Target, the SsgA family sporulation/cell division regulator from Streptomyces dioscori: MGEDQFGSRVHQTEAQHVPVLSLAIQRLLDDFAWQAMGAEFRFDPDMPMLVSITFMAGPGPRVTWSVSRELVYRGLHELSGSGDVQMWPVGSADGATARLLLESPDMSSLFELPARPLARWLDSTYRTTPRQDEMAGLDWDSFIADILDGAEEM

Starting minibinder: MIKITPRDIKTKSGYEILIFQVEIPSGDIYFFDVIMKNITDEQFEEFKKKAREIVKELAKELEGKDYEEVRNEIYKKFNKALKEVLQ

Here is the predicted structure of the unmutated complex.
Amino acid sequence: MGEDQFGSRVHQTEAQHVPVLSLAIQRLLDDFAWQAMGAEFRFDPDMPMLVSITFMAGPGPRVTWSVSRELVYRGLHELSGSGDVQMWPVGSADGATARLLLESPDMSSLFELPARPLARWLDSTYRTTPRQDEMAGLDWDSFIADILDGAEEM
Amino acid sequence: MIKITPRDIKTKSGYEILIFQVEIPSGDIYFFDVIMKNITDEQFEEFKKKAREIVKELAKELEGKDYEEVRNEIYKKFNKALKEVLQ
């Protein structure tokens, strides 16, 4: 009798579906040119503290990052993050463009993103799972491990 | 009162990024960034001082001119200052 059948009955994950956001983005190359590429943003209501970003540079392998939802949200209005994931707007704080910096042990990738469609998509994720509900279904051990790279924000 | 807050990032790939957050009296907030490569720490600090003065001088115009006009003049002066520092 280890499972709560009535909890699984509500289908809240399916009813709270947020469509994938596909964006045309740009990545900074070593010669300071910008390369057009695609990115897909995904939101899983079972892990509401995170968004997944999949980067697509043609037919080759895809690279996926999981990043703090709040970091990305704040990065549309101010400098957000301080470690391997940093984000800031360019121009007006409510403007059209943001930068995203992702760092791995041996390289940095700088992206330019269209801010307004990302902002609208994030608003839909917060309508589905508000910040106050982020703890409701969270696996605390998994959440603590994920949040450590964003802890400087707080 | 205009509030200018600089931020700098030194990336693992050797890019230096300088970001200015500018708040004008209306409460509107603007961001100007410069991405640089092949710059020494001494050159970066010299450029940062010059760039801060450029922003202080031109950010006043954000209340009276179109943002793109002000941005274009700021980046023109940033480029001139960067060339001077890199010599």
């Amino acid at each position: 009798m280890g499972e709560d059948q009535f909890g699984s009955r509500v289908h809240q994950t399916e009813a709270q579906h947020v469509p994938v956001l596909s964006l045309a983005i740009q990545r900074l190359l070593d010669d300071f040119a910008w390369q057009a590429m695609g990115a897909e943003f995904r939101f899983d209501p079972d892990m509401p503290m995170l968004v997944s970003i999949t980067f697509m540079a043609g037919p080759g392998p895809r690279v996926t990052w999981s990043v703090s939802r709040e970091l990305v949200y704040r990065g549309l209005h101010e400098l957000s993050g301080s470690g391997d994931v940093q984000m800031w707007p360019v121009g007006s704080a409510d403007g059209a463009t943001a930068r995203l910096l992702l760092e791995s042990p041996d390289m940095s990738s700088l992206f330019e993103l269209p801010a307004r469609p990302l902002a609208r998509w994030l608003d839909s994720t917060y309508r589905t799972t508000p910040r106050q509900d982020e703890m409701a279904g969270l696996d605390w051990d998994s959440f603590i491990a994920d949040i450590l790279d964003g802890a400087e924000e707080m | 009162m205009i509030k200018i807050t600089p931020r700098d990032i030194k990336t693992k790939s050797g890019y230096e990024i300088l970001i200015f957050q500018v708040e004008i009296p209306s409460g509107d907030i603007y961001f100007f960034d410069v991405i640089m490569k092949n710059i020494t720490d001494e050159q970066f600090e010299e450029f940062k001082k010059k760039a801060r003065e450029i922003v202080k001088e031109l950010a006043k115009e954000l209340e009276g001119k179109d943002y793109e006009e002000v941005r274009n003049e700021i980046y023109k002066k940033f480029n001139k200052a960067l060339k001077e520092v890199l010599q």

All structures and binding effects described here were predicted by computation, not measured.

## Variant 1: position 33

Taken alone, lysine in place of the binder's Asp33 was predicted to bind far less tightly than the starting design. From the third strand, Asp33 had formed a hydrogen bond to target Trp88 and a salt bridge with target Arg99. The variant could not be placed reliably, plausibly because two positive charges would now meet.

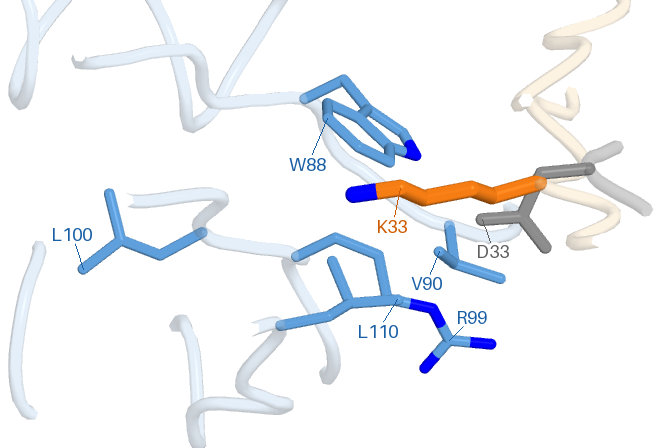
Lysine in place of Asp33, overlaid on the earlier pose near target Trp88 and Arg99, with the old side chain gray, the new orange and target residues blue. Only one of the repeated predictions is pictured each time, with dashes for its possible hydrogen bonds; the text counts only contacts that most of the models share.

## Variant 2: positions 12, 30, 31 and 33

With leucine in place of the binder's Lys12, histidine of Tyr30, isoleucine of Phe31 and alanine of Asp33, predicted affinity fell sharply. No dependable complex emerged. The salt bridges from Lys12 to target Asp84 and from Asp33 to target Arg99 were both impossible now, although no single substitution could be blamed.

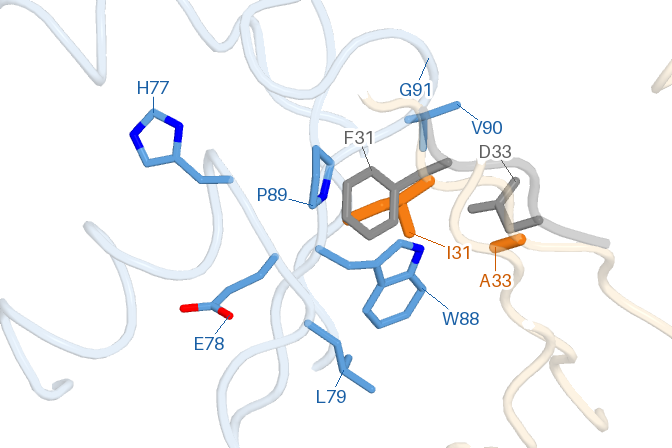
Isoleucine in place of Phe31 and alanine of Asp33, overlaid on the earlier pose near target Trp88 and Pro89.

## Variant 3: positions 12, 17, 30 and 33

The computed verdict on glycine in place of the binder's Lys12 and Asp33, valine of Ile17 and leucine of Tyr30 was greatly reduced binding. The binding arrangement was again uncertain. Glycine offers no charge and loosens the backbone, and either effect may have mattered.

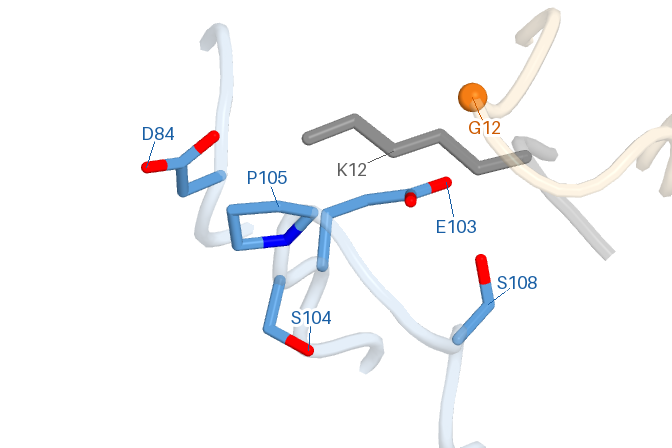
Glycine in place of Lys12, near target Asp84 and Glu103.

## Variant 4: position 29

With valine in place of the binder's Ile29, one would expect binding about as tight as in the working design, still the starting sequence. Both third-strand residues touched target Ala93 and shared a backbone hydrogen bond with it, which requires no particular side chain.

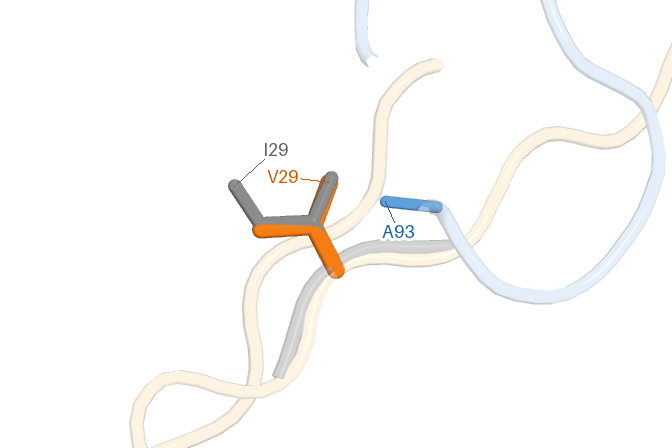
Valine in place of Ile29, beside target Ala93.

## Variant 5: position 15

When alanine was introduced in place of the binder's Tyr15, modelled binding held roughly steady. This second-strand tyrosine had rested against target Leu28 and Phe32 and formed hydrogen bonds to Asp30 and the Leu29 backbone. Alanine kept none of these, so they were apparently dispensable.

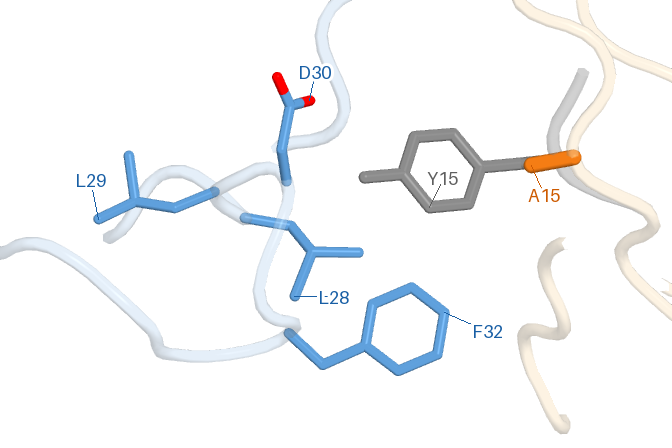
Alanine in place of Tyr15, near target Leu28, Asp30 and Phe32.

## Variant 6: position 29

On its own, leucine in place of the binder's Ile29 was predicted to bind about as tightly as the working design. Packing against target Ala93 disappeared while the backbone hydrogen bond survived, suggesting that the backbone mattered more here.

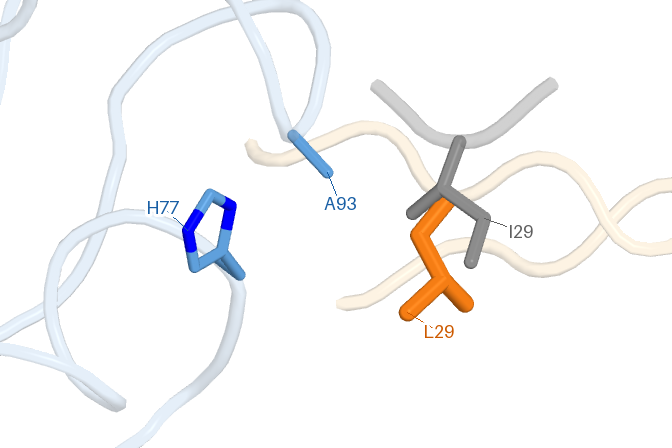
Leucine in place of Ile29, near target His77 and Ala93.

## Variant 7: position 7

Predicted affinity with glutamine in place of the binder's Arg7 stayed about the same. Both first-strand residues leaned on target Leu79, a nonpolar contact that presumably needed no charge.

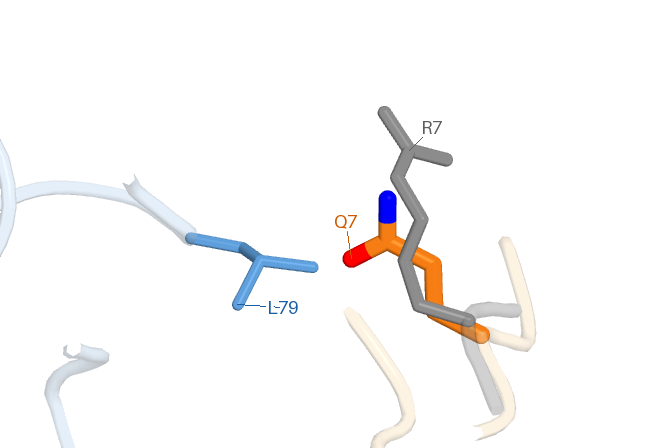
Glutamine in place of Arg7, beside target Leu79.

## Variant 8: positions 9, 11, 17 and 37

For valine in place of the binder's Ile9, tyrosine of Thr11, serine of Ile17 and aspartate of Lys37, the computed verdict was much weaker binding. No trustworthy pose resulted. Both isoleucines had covered target Trp88, and Thr11 had met target Leu101, so smaller residues may have exposed the former while tyrosine crowded the latter.

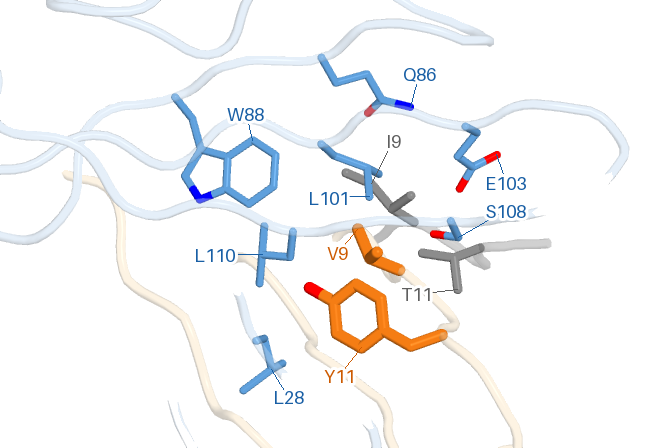
Valine in place of Ile9 and tyrosine of Thr11, near target Trp88 and Leu101.

## Variant 9: position 12

Histidine in place of the binder's Lys12 would be expected to bind far more weakly than the working design. This loop residue still formed hydrogen bonds with target Glu103 and Ser108 but lost the salt bridge to Asp84. Binder Ile9 and Thr11 also left their target partners. Shorter and mostly uncharged, histidine probably could not anchor the loop.

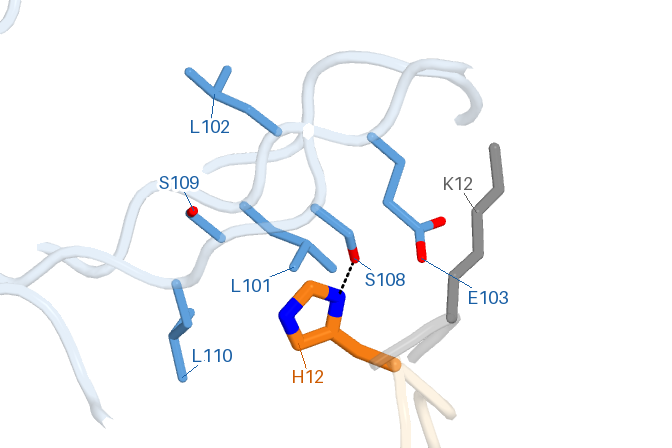
Histidine in place of Lys12, with the old binder overlaid on the new pose near target Leu101, Glu103 and Ser108.

## Variant 10: positions 9, 12, 15 and 19

Introducing valine in place of the binder's Ile9 and Ile19, arginine of Lys12 and asparagine of Tyr15 gave looser predicted binding. Arginine preserved the bridge to target Asp84, and both valines reached target Trp88. However, the loop's hydrogen bonds to target Ser108 vanished, as did the contacts of position 15. Since alanine there had lost similar contacts harmlessly, the cause remained unclear.

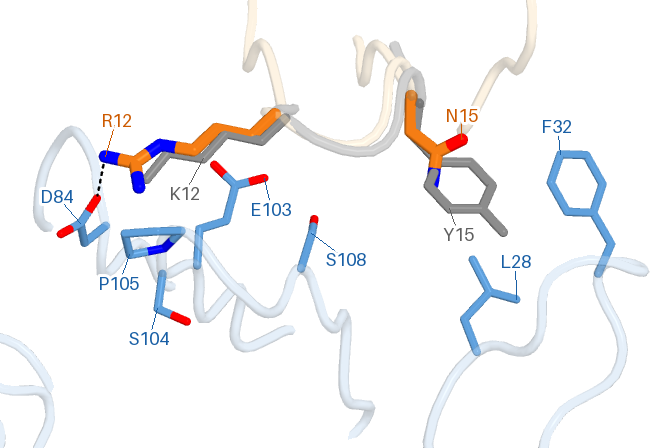
Arginine in place of Lys12 and asparagine of Tyr15, near target Asp84 and Phe32.

## Variant 11: positions 9, 13, 31 and 35

Taken together, serine in place of the binder's Ile9, glutamate of Ser13, leucine of Phe31 and threonine of Ile35 were predicted to bind much less tightly. Position 9 left target Trp88, position 13 lost its hydrogen bonds to target Ser108, and position 35 only grazed target Leu28 and Leu110. Leu31 retained its backbone bond to target Gly91, but the unchanged Lys12 lost its salt bridge. The damage may have been cumulative.

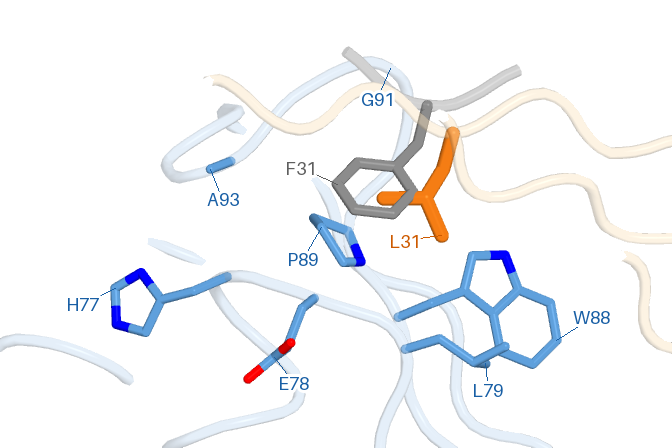
Leucine in place of Phe31, near target Leu79, Trp88 and Pro89.

## Variant 12: position 33

Predicted affinity with glutamate in place of the binder's Asp33 went down. The hydrogen bond to target Trp88 and the bridge to target Arg99 both persisted, so lost contacts did not explain it. The longer, more flexible side chain perhaps fitted less comfortably.

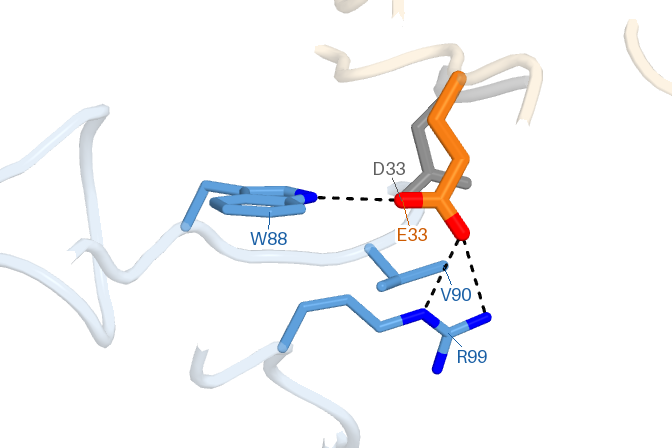
Glutamate in place of Asp33, near target Trp88 and Arg99.

## Variant 13: position 31

The computed verdict on tryptophan in place of the binder's Phe31 was improved binding, and this variant became the working design. On the third strand, tryptophan kept the contact with target Pro89 and the backbone bond to Gly91, but lost phenylalanine's contacts with His77, Glu78 and Ala93. A broader ring may suit the proline, though the contacts alone did not account for the gain.

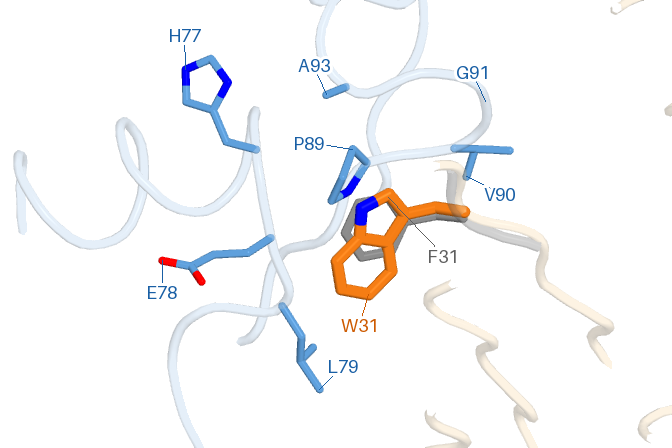
Tryptophan in place of Phe31, near target Pro89 and Gly91.

## Variant 14: positions 7, 12, 29 and 71

With tyrosine in place of the binder's Arg7, arginine of Lys12, valine of Ile29 and glutamate of Arg71, one would expect tighter binding. All four were carried forward alongside Trp31.

Arg12 kept the bridge to target Asp84 and added hydrogen bonds involving Glu103, Ser104 and Ser108. Tyr7 and Val29 retained their predecessors' contacts, and position 71, in the second helix, stayed clear of the target. Arginine's capacity for hydrogen bonding may have helped, but it was never tested alone and had also appeared in the less favorable variant 10.

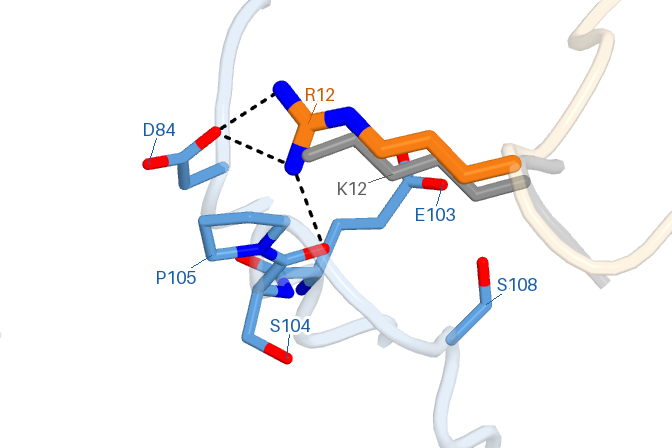
Arginine in place of Lys12, near target Asp84, Glu103 and Ser108.

## Variant 15: positions 9, 15, 35 and 36

When leucine was introduced in place of the binder's Ile9, histidine of Tyr15, threonine of Ile35 and aspartate of Met36, modelled binding became far looser. Leu9 still met target Trp88, but His15 merely brushed target Asp30, and Thr35 traded target Leu110 for Phe32. Binder Arg12 and Ser13 also lost hydrogen bonds to target Ser108. Polar residues at 35 and 36 may have unsettled the strand.

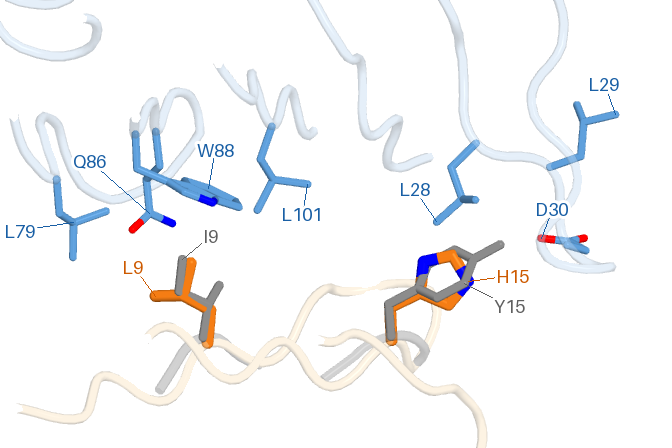
Leucine in place of Ile9 and histidine of Tyr15, near target Trp88 and Asp30.

## Variant 16: positions 12, 16, 29 and 33

As a set, lysine in place of the binder's Arg12 and Glu16, isoleucine of Val29 and glutamate of Asp33 were predicted to bind less tightly than the working design. Lys12 kept its salt bridge but lost touch with target Ser104, while position 16 had no lasting target contact. Glu33 was a plausible contributor, having been unfavorable alone.

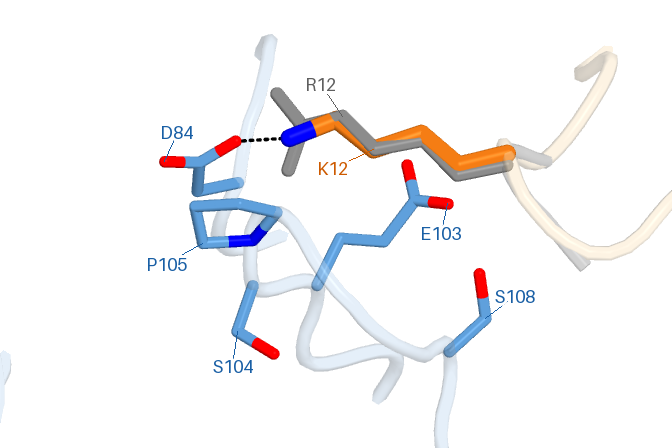
Lysine in place of Arg12, near target Asp84 and Ser104.

## Variant 17: positions 12, 13, 30 and 35

With phenylalanine in place of the binder's Arg12, alanine of Ser13, histidine of Tyr30 and aspartate of Ile35, predicted affinity dropped steeply. The loop lost its salt bridge and hydrogen bonds, with Phe12 lying instead against target Leu101 and Ser108 to Leu110. Asp35 gained a bridge to target Arg99, but binder Ile9 and Thr11 lost their partners. The new contacts apparently could not compensate.

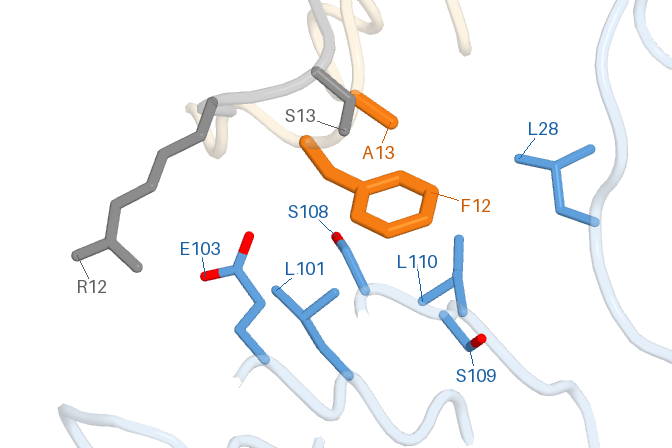
Phenylalanine in place of Arg12 and alanine of Ser13, with the old binder overlaid on the new pose near target Leu101 and Ser108.

## The resulting design

Variant 14 was best overall, with a confidently modelled interface and tighter predicted binding than the start. It carried Tyr7, Arg12, Val29, Trp31 and Glu71.

Final sequence: MIKITPYDIKTRSGYEILIFQVEIPSGDVYWFDVIMKNITDEQFEEFKKKAREIVKELAKELEGKDYEEVENEIYKKFNKALKEVLQ

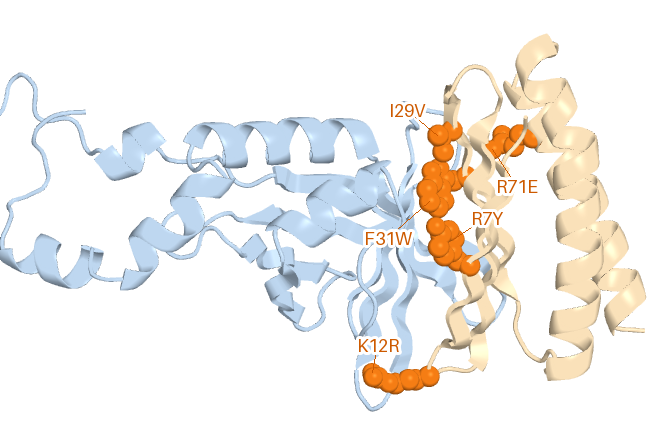
The final complex, with the target pale blue, the binder pale orange and side chains differing from the start as orange spheres.

The predictions favored two charged anchors on the binder: aspartate at 33, facing target Trp88 and Arg99, and lysine or arginine at 12, reaching target Asp84. At 31 they preferred tryptophan against target Pro89, with backbone bonds from 31 and 29 to target Gly91 and Ala93. Positions 7, 15 and 29 tolerated the single substitutions tried.

Less certainly, since the evidence came from combined substitutions, they favored isoleucines at 9, 17 and 19 around target Trp88, serine at 13 beside target Ser108, and isoleucine at 35 against target Leu110. They argued against reversing the charge or lengthening the side chain at 33, removing the charge at 12, and making the nonpolar strand contacts polar.